Shaping a nanobody against an Archangiaceae oxidoreductase-like domain

The surface this nanobody covers is made of helices and loops on its target, an oxidoreductase-like domain-containing protein from Archangiaceae. Valine, proline and phenylalanine offer nonpolar patches, while aspartate, glutamate and arginine supply charges of both signs. All structures and binding outcomes here are computed, and none is measured.

Target sequence: MELDPNDAAVKEALLRACDEVGLPRAYRSAVAQRMRTPPSEWPECCGEGCFPCTQALSDAALRAWELLGRRPPED

Starting binder sequence: QLQLVESGGGLVQAGGSLRLSCTASGSTGFMGWFRQGPGKEREFVAYISVLGGRTYYADSVKGRFTISRDNAKNTLYLQMNSLKSEDTAVYYCAADDRDSDDGPLVWGKGTRVTVSS

A model of the two together, with the target as the first chain:
Amino acid sequence: MELDPNDAAVKEALLRACDEVGLPRAYRSAVAQRMRTPPSEWPECCGEGCFPCTQALSDAALRAWELLGRRPPED
Amino acid sequence: QLQLVESGGGLVQAGGSLRLSCTASGSTGFMGWFRQGPGKEREFVAYISVLGGRTYYADSVKGRFTISRDNAKNTLYLQMNSLKSEDTAVYYCAADDRDSDDGPLVWGKGTRVTVSS
Repeated sequence: MELDPNDAAVKEALLRACDEVGLPRAYRSAVAQRMRTPPSEWPECCGEGCFPCTQALSDAALRAWELLGRRPPED
Repeated sequence: QLQLVESGGGLVQAGGSLRLSCTASGSTGFMGWFRQGPGKEREFVAYISVLGGRTYYADSVKGRFTISRDNAKNTLYLQMNSLKSEDTAVYYCAADDRDSDDGPLVWGKGTRVTVSS
């Protein structure tokens, strides 16, 4: 199932997920990109203190799927 | 529009402690601490979510630094314990404006922390 970036529910879920995880809202597009991939393929934190932390992006992606009442894609 | 003012920096001996504060002039979503050491690029230190109480730390500061927030005062804190010379830097507060979805992060002017051995 594809994410429509113009869908009002998708827009709201992305904003709320960023707020709840603590990411700047400008990272909504990175969260959406993460949402389109299976969790099994999500990268691990690099350990170098990069911002945004990949774990924060993955947390936000999971939260956004939950807010939509949907599940992330599977392999 | 949104303004951030850091304070609490200073000179401290290695092994010592210091608490930084950052007061925001308005409502914020993201808030975090960054730092720039001599001859280095700015690096992430810690951030805290407003809504979920989540905290994230750079590996170099885990277990030594604690980020916290007081919403009644619009103030972000960084408690720095067990300070090391490599923690010497200008520390910056960064936030986004809660009323802007796509605006750039707002940055404070920074507060200098010098850790002497």

At the start, binder F30, F34, F44 and Y47 gather around target F51, which sits in a loop. Binder R54 and Y56 meet target D59 on a helix, and binder D101 and D102 pair with target R25 and R28. Numbering runs sequentially along each chain and follows no antibody scheme. Each variant is compared with the parent, meaning the best design so far.

Variant 1. True or false: G29R with S100L would boost the binder's affinity.

Prediction: True, affinity goes up, and both changes enter the parent. Binder G29 has no lasting contact, whereas arginine forms a salt bridge with target D19 and lies against target R25 despite their like charges. Binder position 100 stays out of contact. Elsewhere, binder E43, Y47 and Y56 gain packing and D101 loses some contacts. The new bridge plausibly helps, but neither change is tested alone.

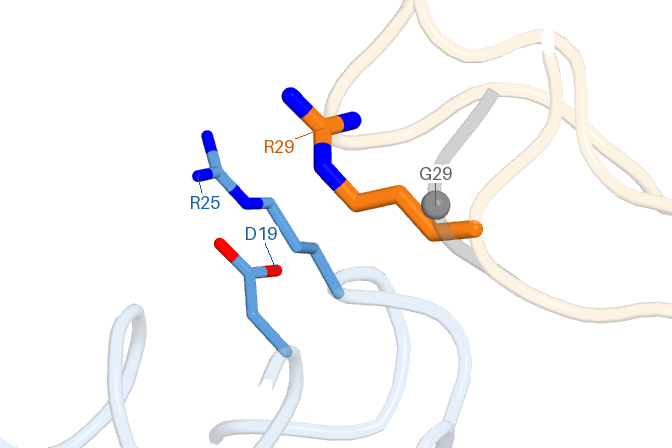
G29R beside target D19 and R25, with the old side chain gray, the new one orange and target residues blue. Each close-up shows one of several predicted models, with close polar atoms joined by dashes; a bond that most other predictions lack is treated as absent in the text.

Variant 2. Imagine the parent with only D96N and D99Y changed. How would its affinity compare?

Prediction: Much lower, so the parent stays. Binder D96 grazes target P24 and R25, and binder D99 has no stable partner. The variant cannot be placed reliably on the target. Removing negative charge from a loop that faces target arginines may hurt, though these sparse contacts do not explain so large a fall.

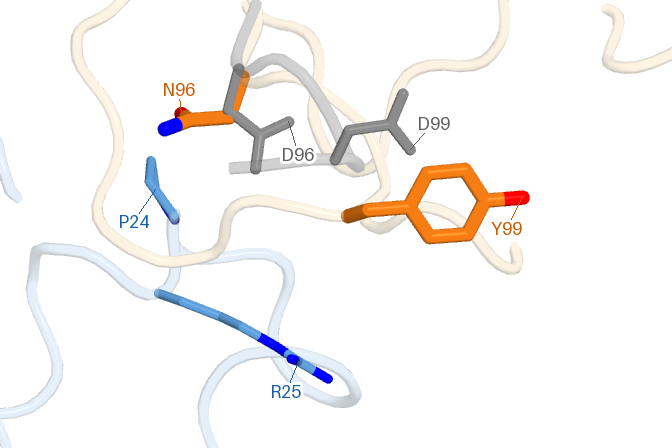
D96N and D99Y near target P24 and R25, with the variant overlaid on the parent's pose.

Variant 3. Is R29Q with Y56N a gain-of-affinity pair?

Prediction: No, it greatly reduces affinity, and no dependable binding position emerges. Glutamine lacks the charge that binder R29 offers target D19. Asparagine is much smaller than binder Y56, which rests against target V21, C53, Q55 and A56 and hydrogen-bonds to target D59. Either loss could matter.

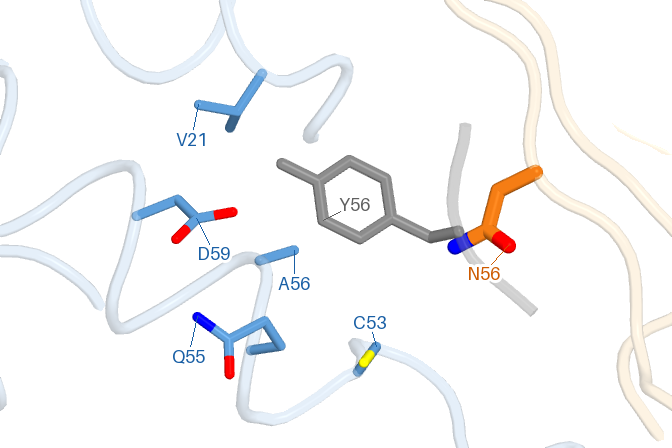
Y56N with target V21, C53, Q55, A56 and D59.

Variant 4. Thinking about D96Q and D99Y for the binder: worth it?

Prediction: Probably not; binding is expected to fall. The binder shifts, and its position 96 trades a light touch on target P24 and R25 for packing against target F51. Binder Y99 finds no partner, while binder S49 and L51 lose their hold on target E20. Only position 96 differs from variant 2, so glutamine appears less damaging than asparagine here.

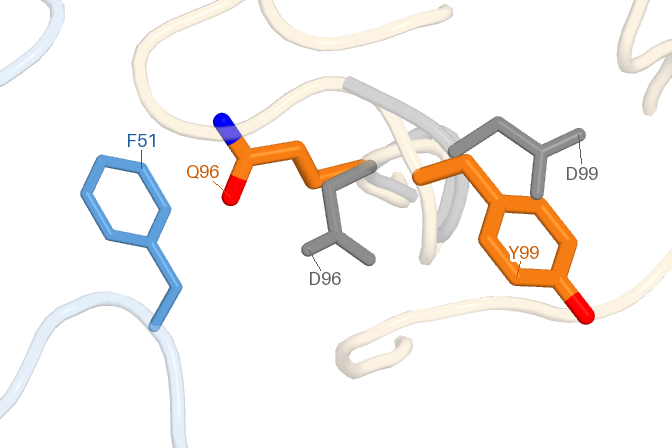
D96Q and D99Y with target F51, the parent overlaid on the variant's pose.

Variant 5. True or false: G52V with D96E would strengthen binding.

Prediction: False; affinity goes down. Both positions make closer contact than before: binder V52 lies against target E20, and binder E96 meets target P24 and hydrogen-bonds to the backbone of R25. However, binder R54, Y56 and D59 lose packing with target V21, C53 and C45, respectively. Larger side chains may gain locally while disturbing the wider fit.

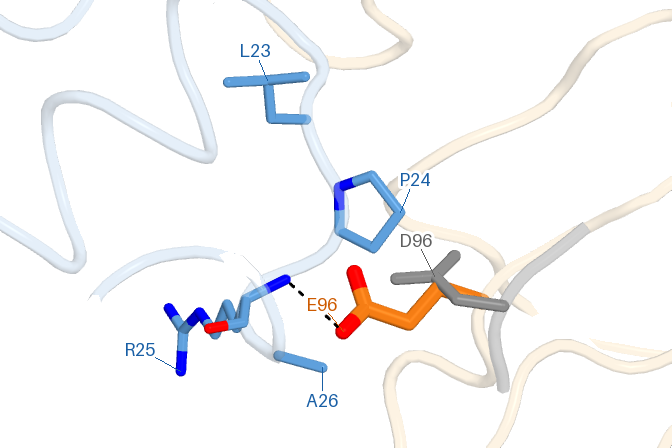
D96E with target L23, P24, R25 and A26.

Variant 6. Suppose the binder differs from the parent only by R54I and D96N. Where does its affinity land?

Prediction: Far below the parent's, with no trustworthy pose. Binder R54 lies against target V21 and forms a salt bridge with target D59. Short, branched isoleucine cannot make that bridge, but D96N also appears in variant 2 and may share the blame.

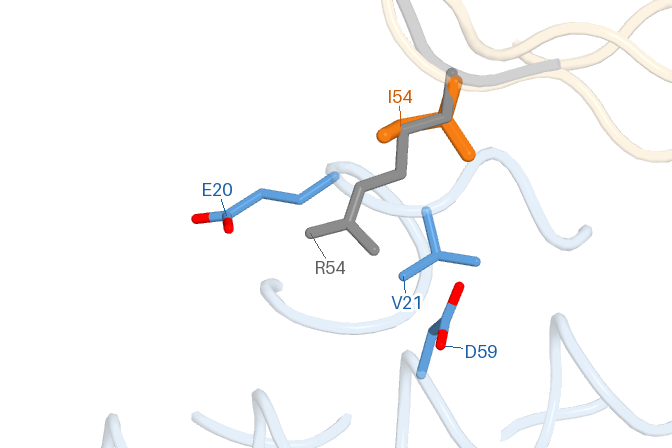
R54I near target E20, V21 and D59, with the variant overlaid on the parent's pose.

Variant 7. Do F30L and Y56I together gain affinity?

Prediction: No, affinity drops sharply, and the binder's placement becomes uncertain. In the parent, F30 touches target P24 and F51, and Y56 covers the patch around target A56. Both replacements are hydrophobic, but they give up flat rings and the hydrogen bond to target D59. Nonpolar character alone seems insufficient at one or both positions.

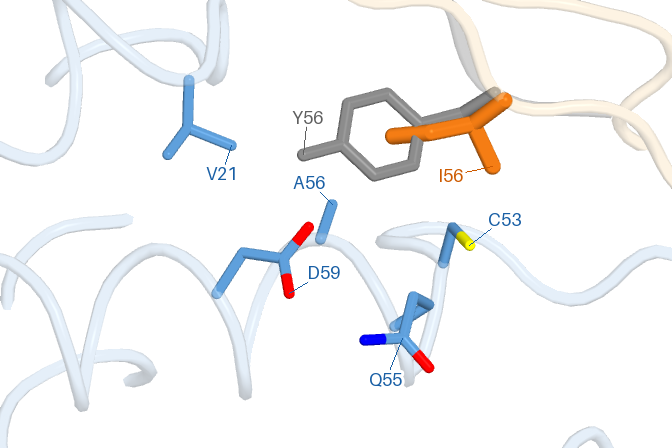
Y56I among target V21, C53, Q55, A56 and D59, with the variant overlaid on the parent's pose.

Variant 8. Are G52H and R54Y worth making?

Prediction: Probably not; modelled binding falls steeply, with no reliable pose. Binder G52 only brushes target E20, and histidine may crowd that spot or strain a turn suited to glycine. Tyrosine also removes binder R54's salt bridge to target D59. This pair cannot separate the two effects.

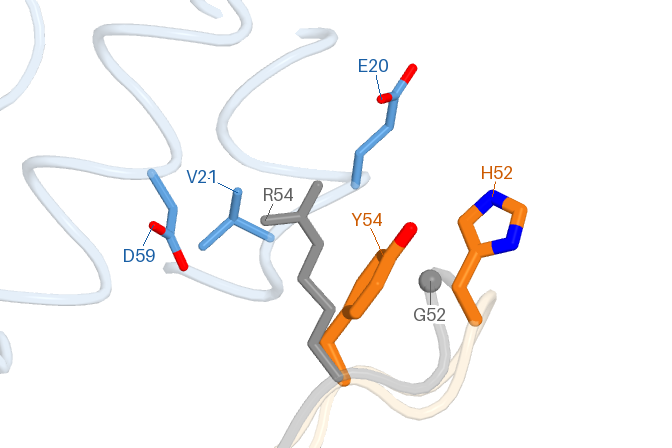
R54Y and G52H near target E20, V21 and D59, with the variant overlaid on the parent's pose.

Variant 9. True or false: R29D with Y47W would raise affinity.

Prediction: False; affinity goes far down, and the pose is unresolved. Aspartate puts a negative charge where binder R29 pairs with negative target D19. Binder Y47 hydrogen-bonds to the backbone of target V21 and fits against target G22, F51 and A56. Tryptophan lacks its hydroxyl and may be too bulky.

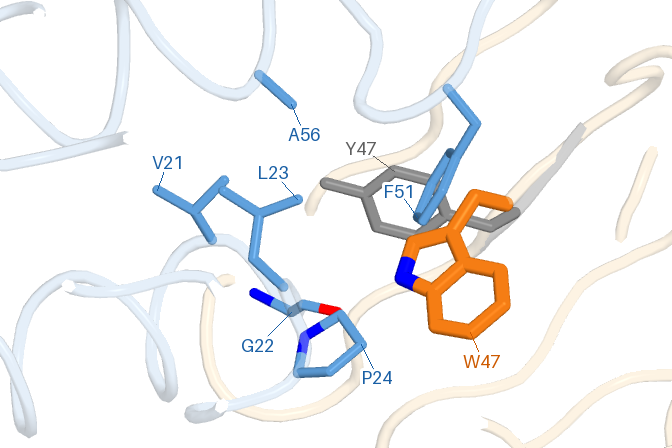
Y47W among target V21, G22, L23, P24, F51 and A56, with the variant overlaid on the parent's pose.

Variant 10. Picture the parent carrying R29Y and R98E. How would it bind?

Prediction: With lower affinity. Binder Y29 lies against target D19 and R25 but cannot keep the salt bridge. Binder position 98, previously out of contact, now just reaches target R25. Binder E43 and D59 also lose packing with target G49 and C45. A ring may be an incomplete substitute for the charge at binder position 29.

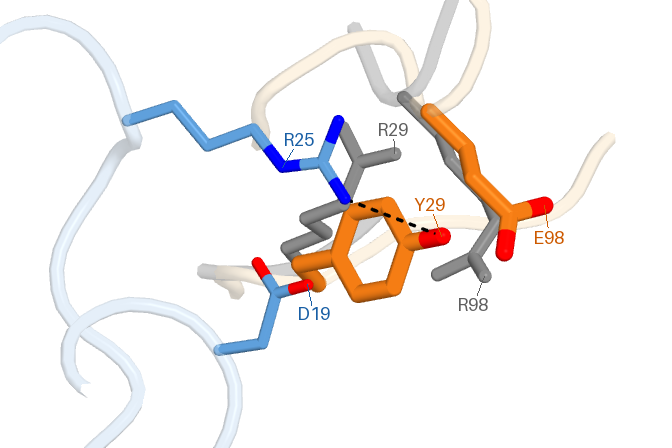
R29Y and R98E with target D19 and R25.

Variant 11. Is R54Y with G103A a gain-of-affinity pair?

Prediction: Yes, affinity improves, and this becomes the parent. Binder position 54 gives up its salt bridge, and the ring lies across target E20, V21 and D59. Binder A103 skims target A26, as glycine does. Binder R29 and S49 gain packing, L51 loses some, and G52 gains a backbone hydrogen bond with target E20. Broad contact can apparently replace a charge pair here, which points to G52H as the likelier problem in variant 8, although G103A may contribute to this gain.

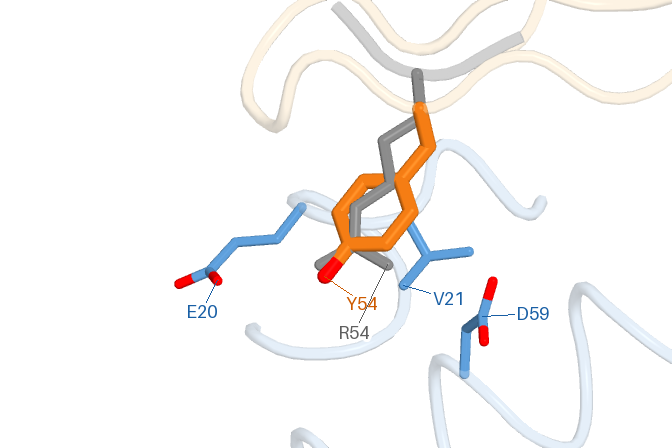
R54Y with target E20, V21 and D59.

Variant 12. Considering R29E and Y56F: would they pay off?

Prediction: Probably not; a large loss of binding is expected, with no convincing pose. Glutamate would face target D19 with a like charge in place of a salt bridge. Phenylalanine keeps binder Y56's ring but lacks the hydroxyl that bonds to target D59. The accompanying charge reversal leaves that hydroxyl's own value unknown.

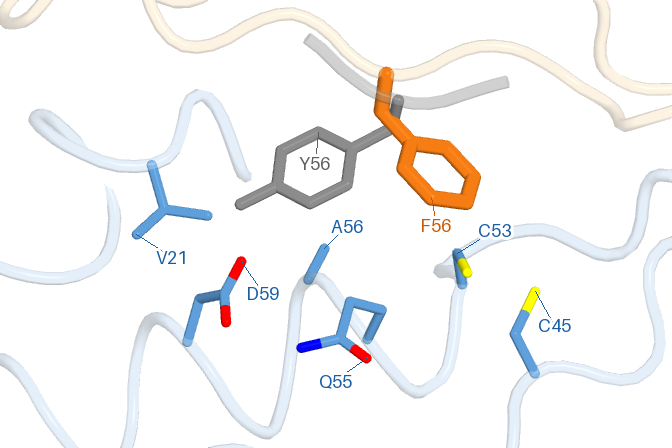
Y56F with target V21, C45, C53, Q55, A56 and D59.

Variant 13. True or false: L51W with D96Q would improve affinity.

Prediction: False; affinity declines. Binder L51 rests on target D19, but the larger tryptophan holds no steady contact. Binder Q96 sits more closely against target P24. Elsewhere, binder G52 loses its backbone bond, R29 and S49 lose packing, and E43 approaches the like charge of target E48. These costs may outweigh the added contacts.

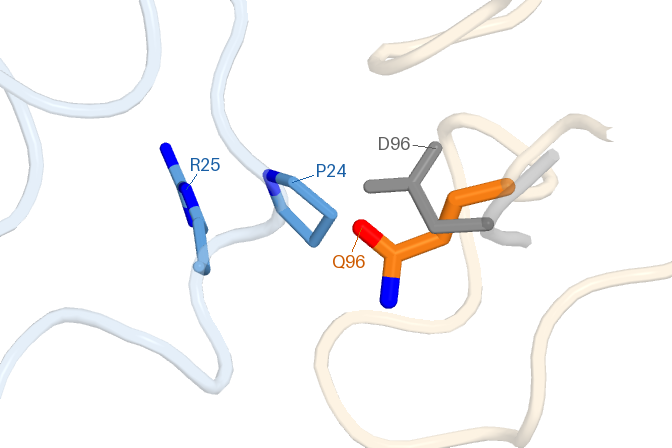
D96Q with target P24 and R25.

Variant 14. Imagine changing only R29Q and Y47F in the parent. How would affinity compare?

Prediction: Much lower. Binder Q29 replaces the salt bridge to target D19 with a hydrogen bond to its backbone. Binder F47 keeps the ring contacts and adds target L23, but loses the hydrogen bond to target V21. Since packing largely survives, the lost bridge, the lost hydroxyl or both probably matter.

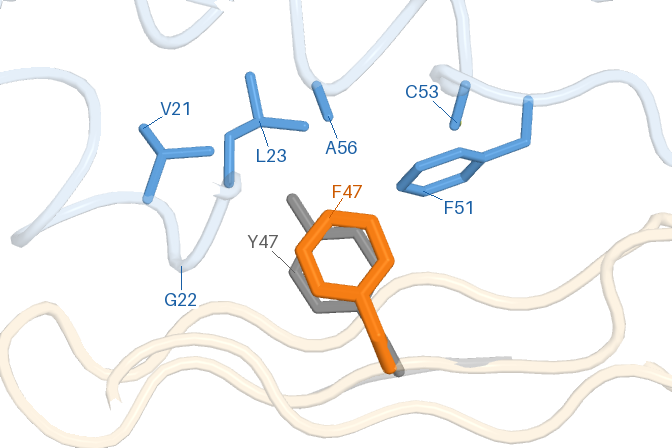
Y47F with target V21, G22, L23, F51, C53 and A56.

Variant 15. Does R29K with Y47M bring a gain in affinity?

Prediction: No, it cuts affinity severely, and the binder adopts a different pose. Binder K29 stays positive yet makes no lasting contact. Binder M47 leaves the tyrosine's site around target V21 and F51 and meets target Y27. Keeping the charge at binder position 29 seems insufficient when Y47 also changes.

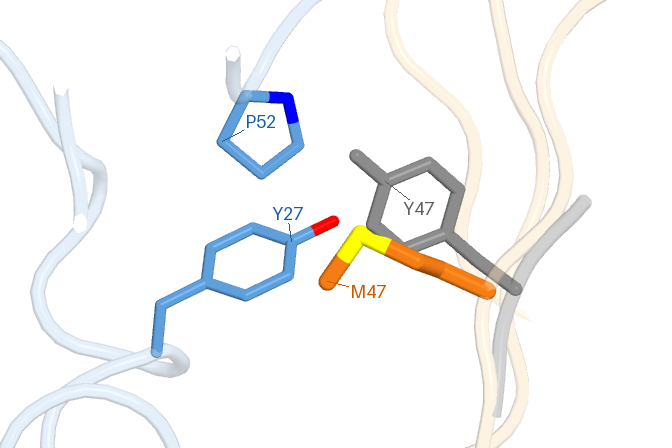
Y47M with target Y27 and P52, the parent overlaid on the variant's pose.

Variant 16. What about Y47E and D96W: worth trying?

Prediction: Probably not; computed binding drops heavily, and no pose is dependable. Glutamate replaces binder Y47's ring with a charge beside nonpolar target F51 and A56, where shedding water would be costly. Tryptophan adds considerable bulk where binder D96 only grazes target P24 and R25.

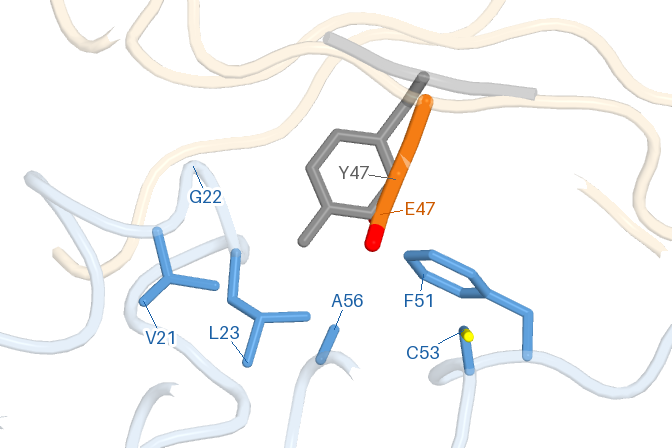
Y47E among target V21, G22, L23, F51, C53 and A56, with the variant overlaid on the parent's pose.

Variant 17. True or false: R98Y with D99Y would boost affinity.

Prediction: True, affinity rises, and both changes are carried forward. Neither position has a stable target contact before or after. Nearby, binder D96 settles against target P24 and binder D101 regains a backbone hydrogen bond to target R28, while binder G52 loses its bond to target E20. Direct contacts do not explain the gain; the tyrosines may act through the shape of their loop.

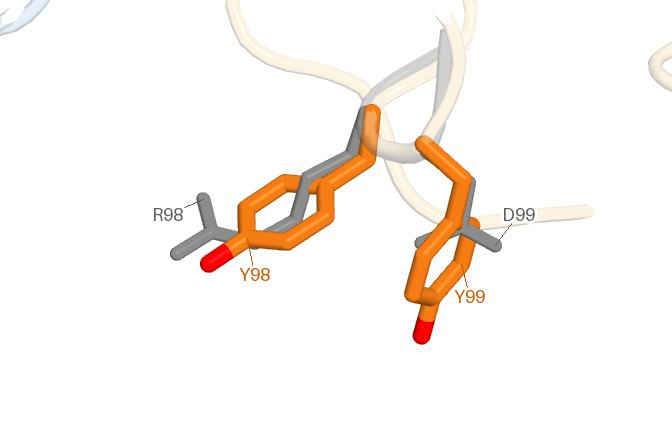
R98Y and D99Y, with no target residue near enough to draw.

Variant 18. Suppose the parent takes on just Y54R and D96E. How would its affinity compare?

Prediction: Far lower. Binder R54 recovers the salt bridge to target D59 but gives up contact with target E20. Binder E96 stays against target P24 and adds a hydrogen bond to the backbone of R25. Meanwhile, binder R29 loses packing with target D19, and binder D101 loses its bond to target R28. As in variant 5, new bonds may come at the expense of the surrounding fit.

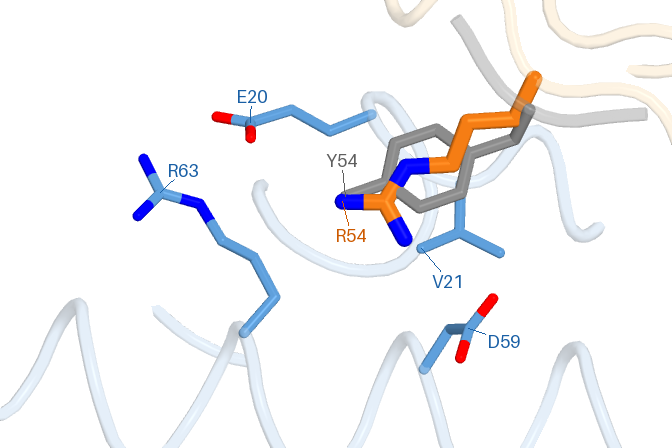
Y54R with target E20, V21, D59 and R63.

Variant 19. Is F30L with Y47T an affinity-raising pair?

Prediction: No, it greatly weakens binding, and the pose shifts. Binder L30 loses the ring's contacts with target P24 and F51. Binder T47 gives up the tyrosine's packing and hydrogen bond and only brushes target P52. Binder E43, Y54 and D96 lose contacts too, suggesting that one or both rings help seat the whole binder.

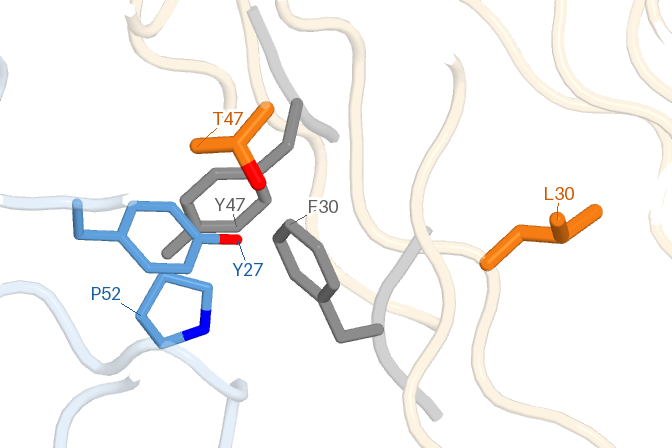
Y47T and F30L with target Y27 and P52, the parent overlaid on the variant's pose.

The best design overall is variant 17, which carries G29R, R54Y, R98Y, D99Y, S100L and G103A. It is predicted to bind far better than the starting design, and its interface is modelled with confidence.

Final binder sequence: QLQLVESGGGLVQAGGSLRLSCTASGSTRFMGWFRQGPGKEREFVAYISVLGGYTYYADSVKGRFTISRDNAKNTLYLQMNSLKSEDTAVYYCAADDYYLDDAPLVWGKGTRVTVSS

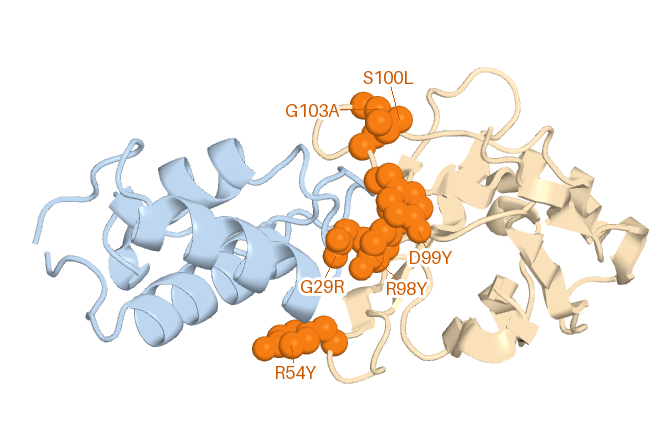
The final complex, with the target pale blue, the binder pale orange and side chains that differ from the start as orange spheres.

Against this target, the predictions favor an aromatic core. Binder F30, F34, F44 and Y47 surround target F51, while binder Y54 and Y56 cover target V21 and D59. Tyrosine suits binder positions 47 and 56, where it combines ring packing with hydrogen bonds to the target's V21 backbone and D59, respectively. Around this core, the favored design pairs binder R29 with target D19, and binder D101 and D102 with target R25 and R28. Tyrosines at binder positions 98 and 99 are favored together, apparently indirectly.

The predictions argue against shrinking the rings at binder positions 30, 47 and 56, adding bulk at 51 or 52, and replacing R29 or D96, even though D96 makes only modest contact. Because changes come in pairs, and binder F34, F44, D101 and D102 are never varied, these single-position preferences remain inferences. Above all, the predictions disfavor gaining a local contact at the cost of the fit elsewhere.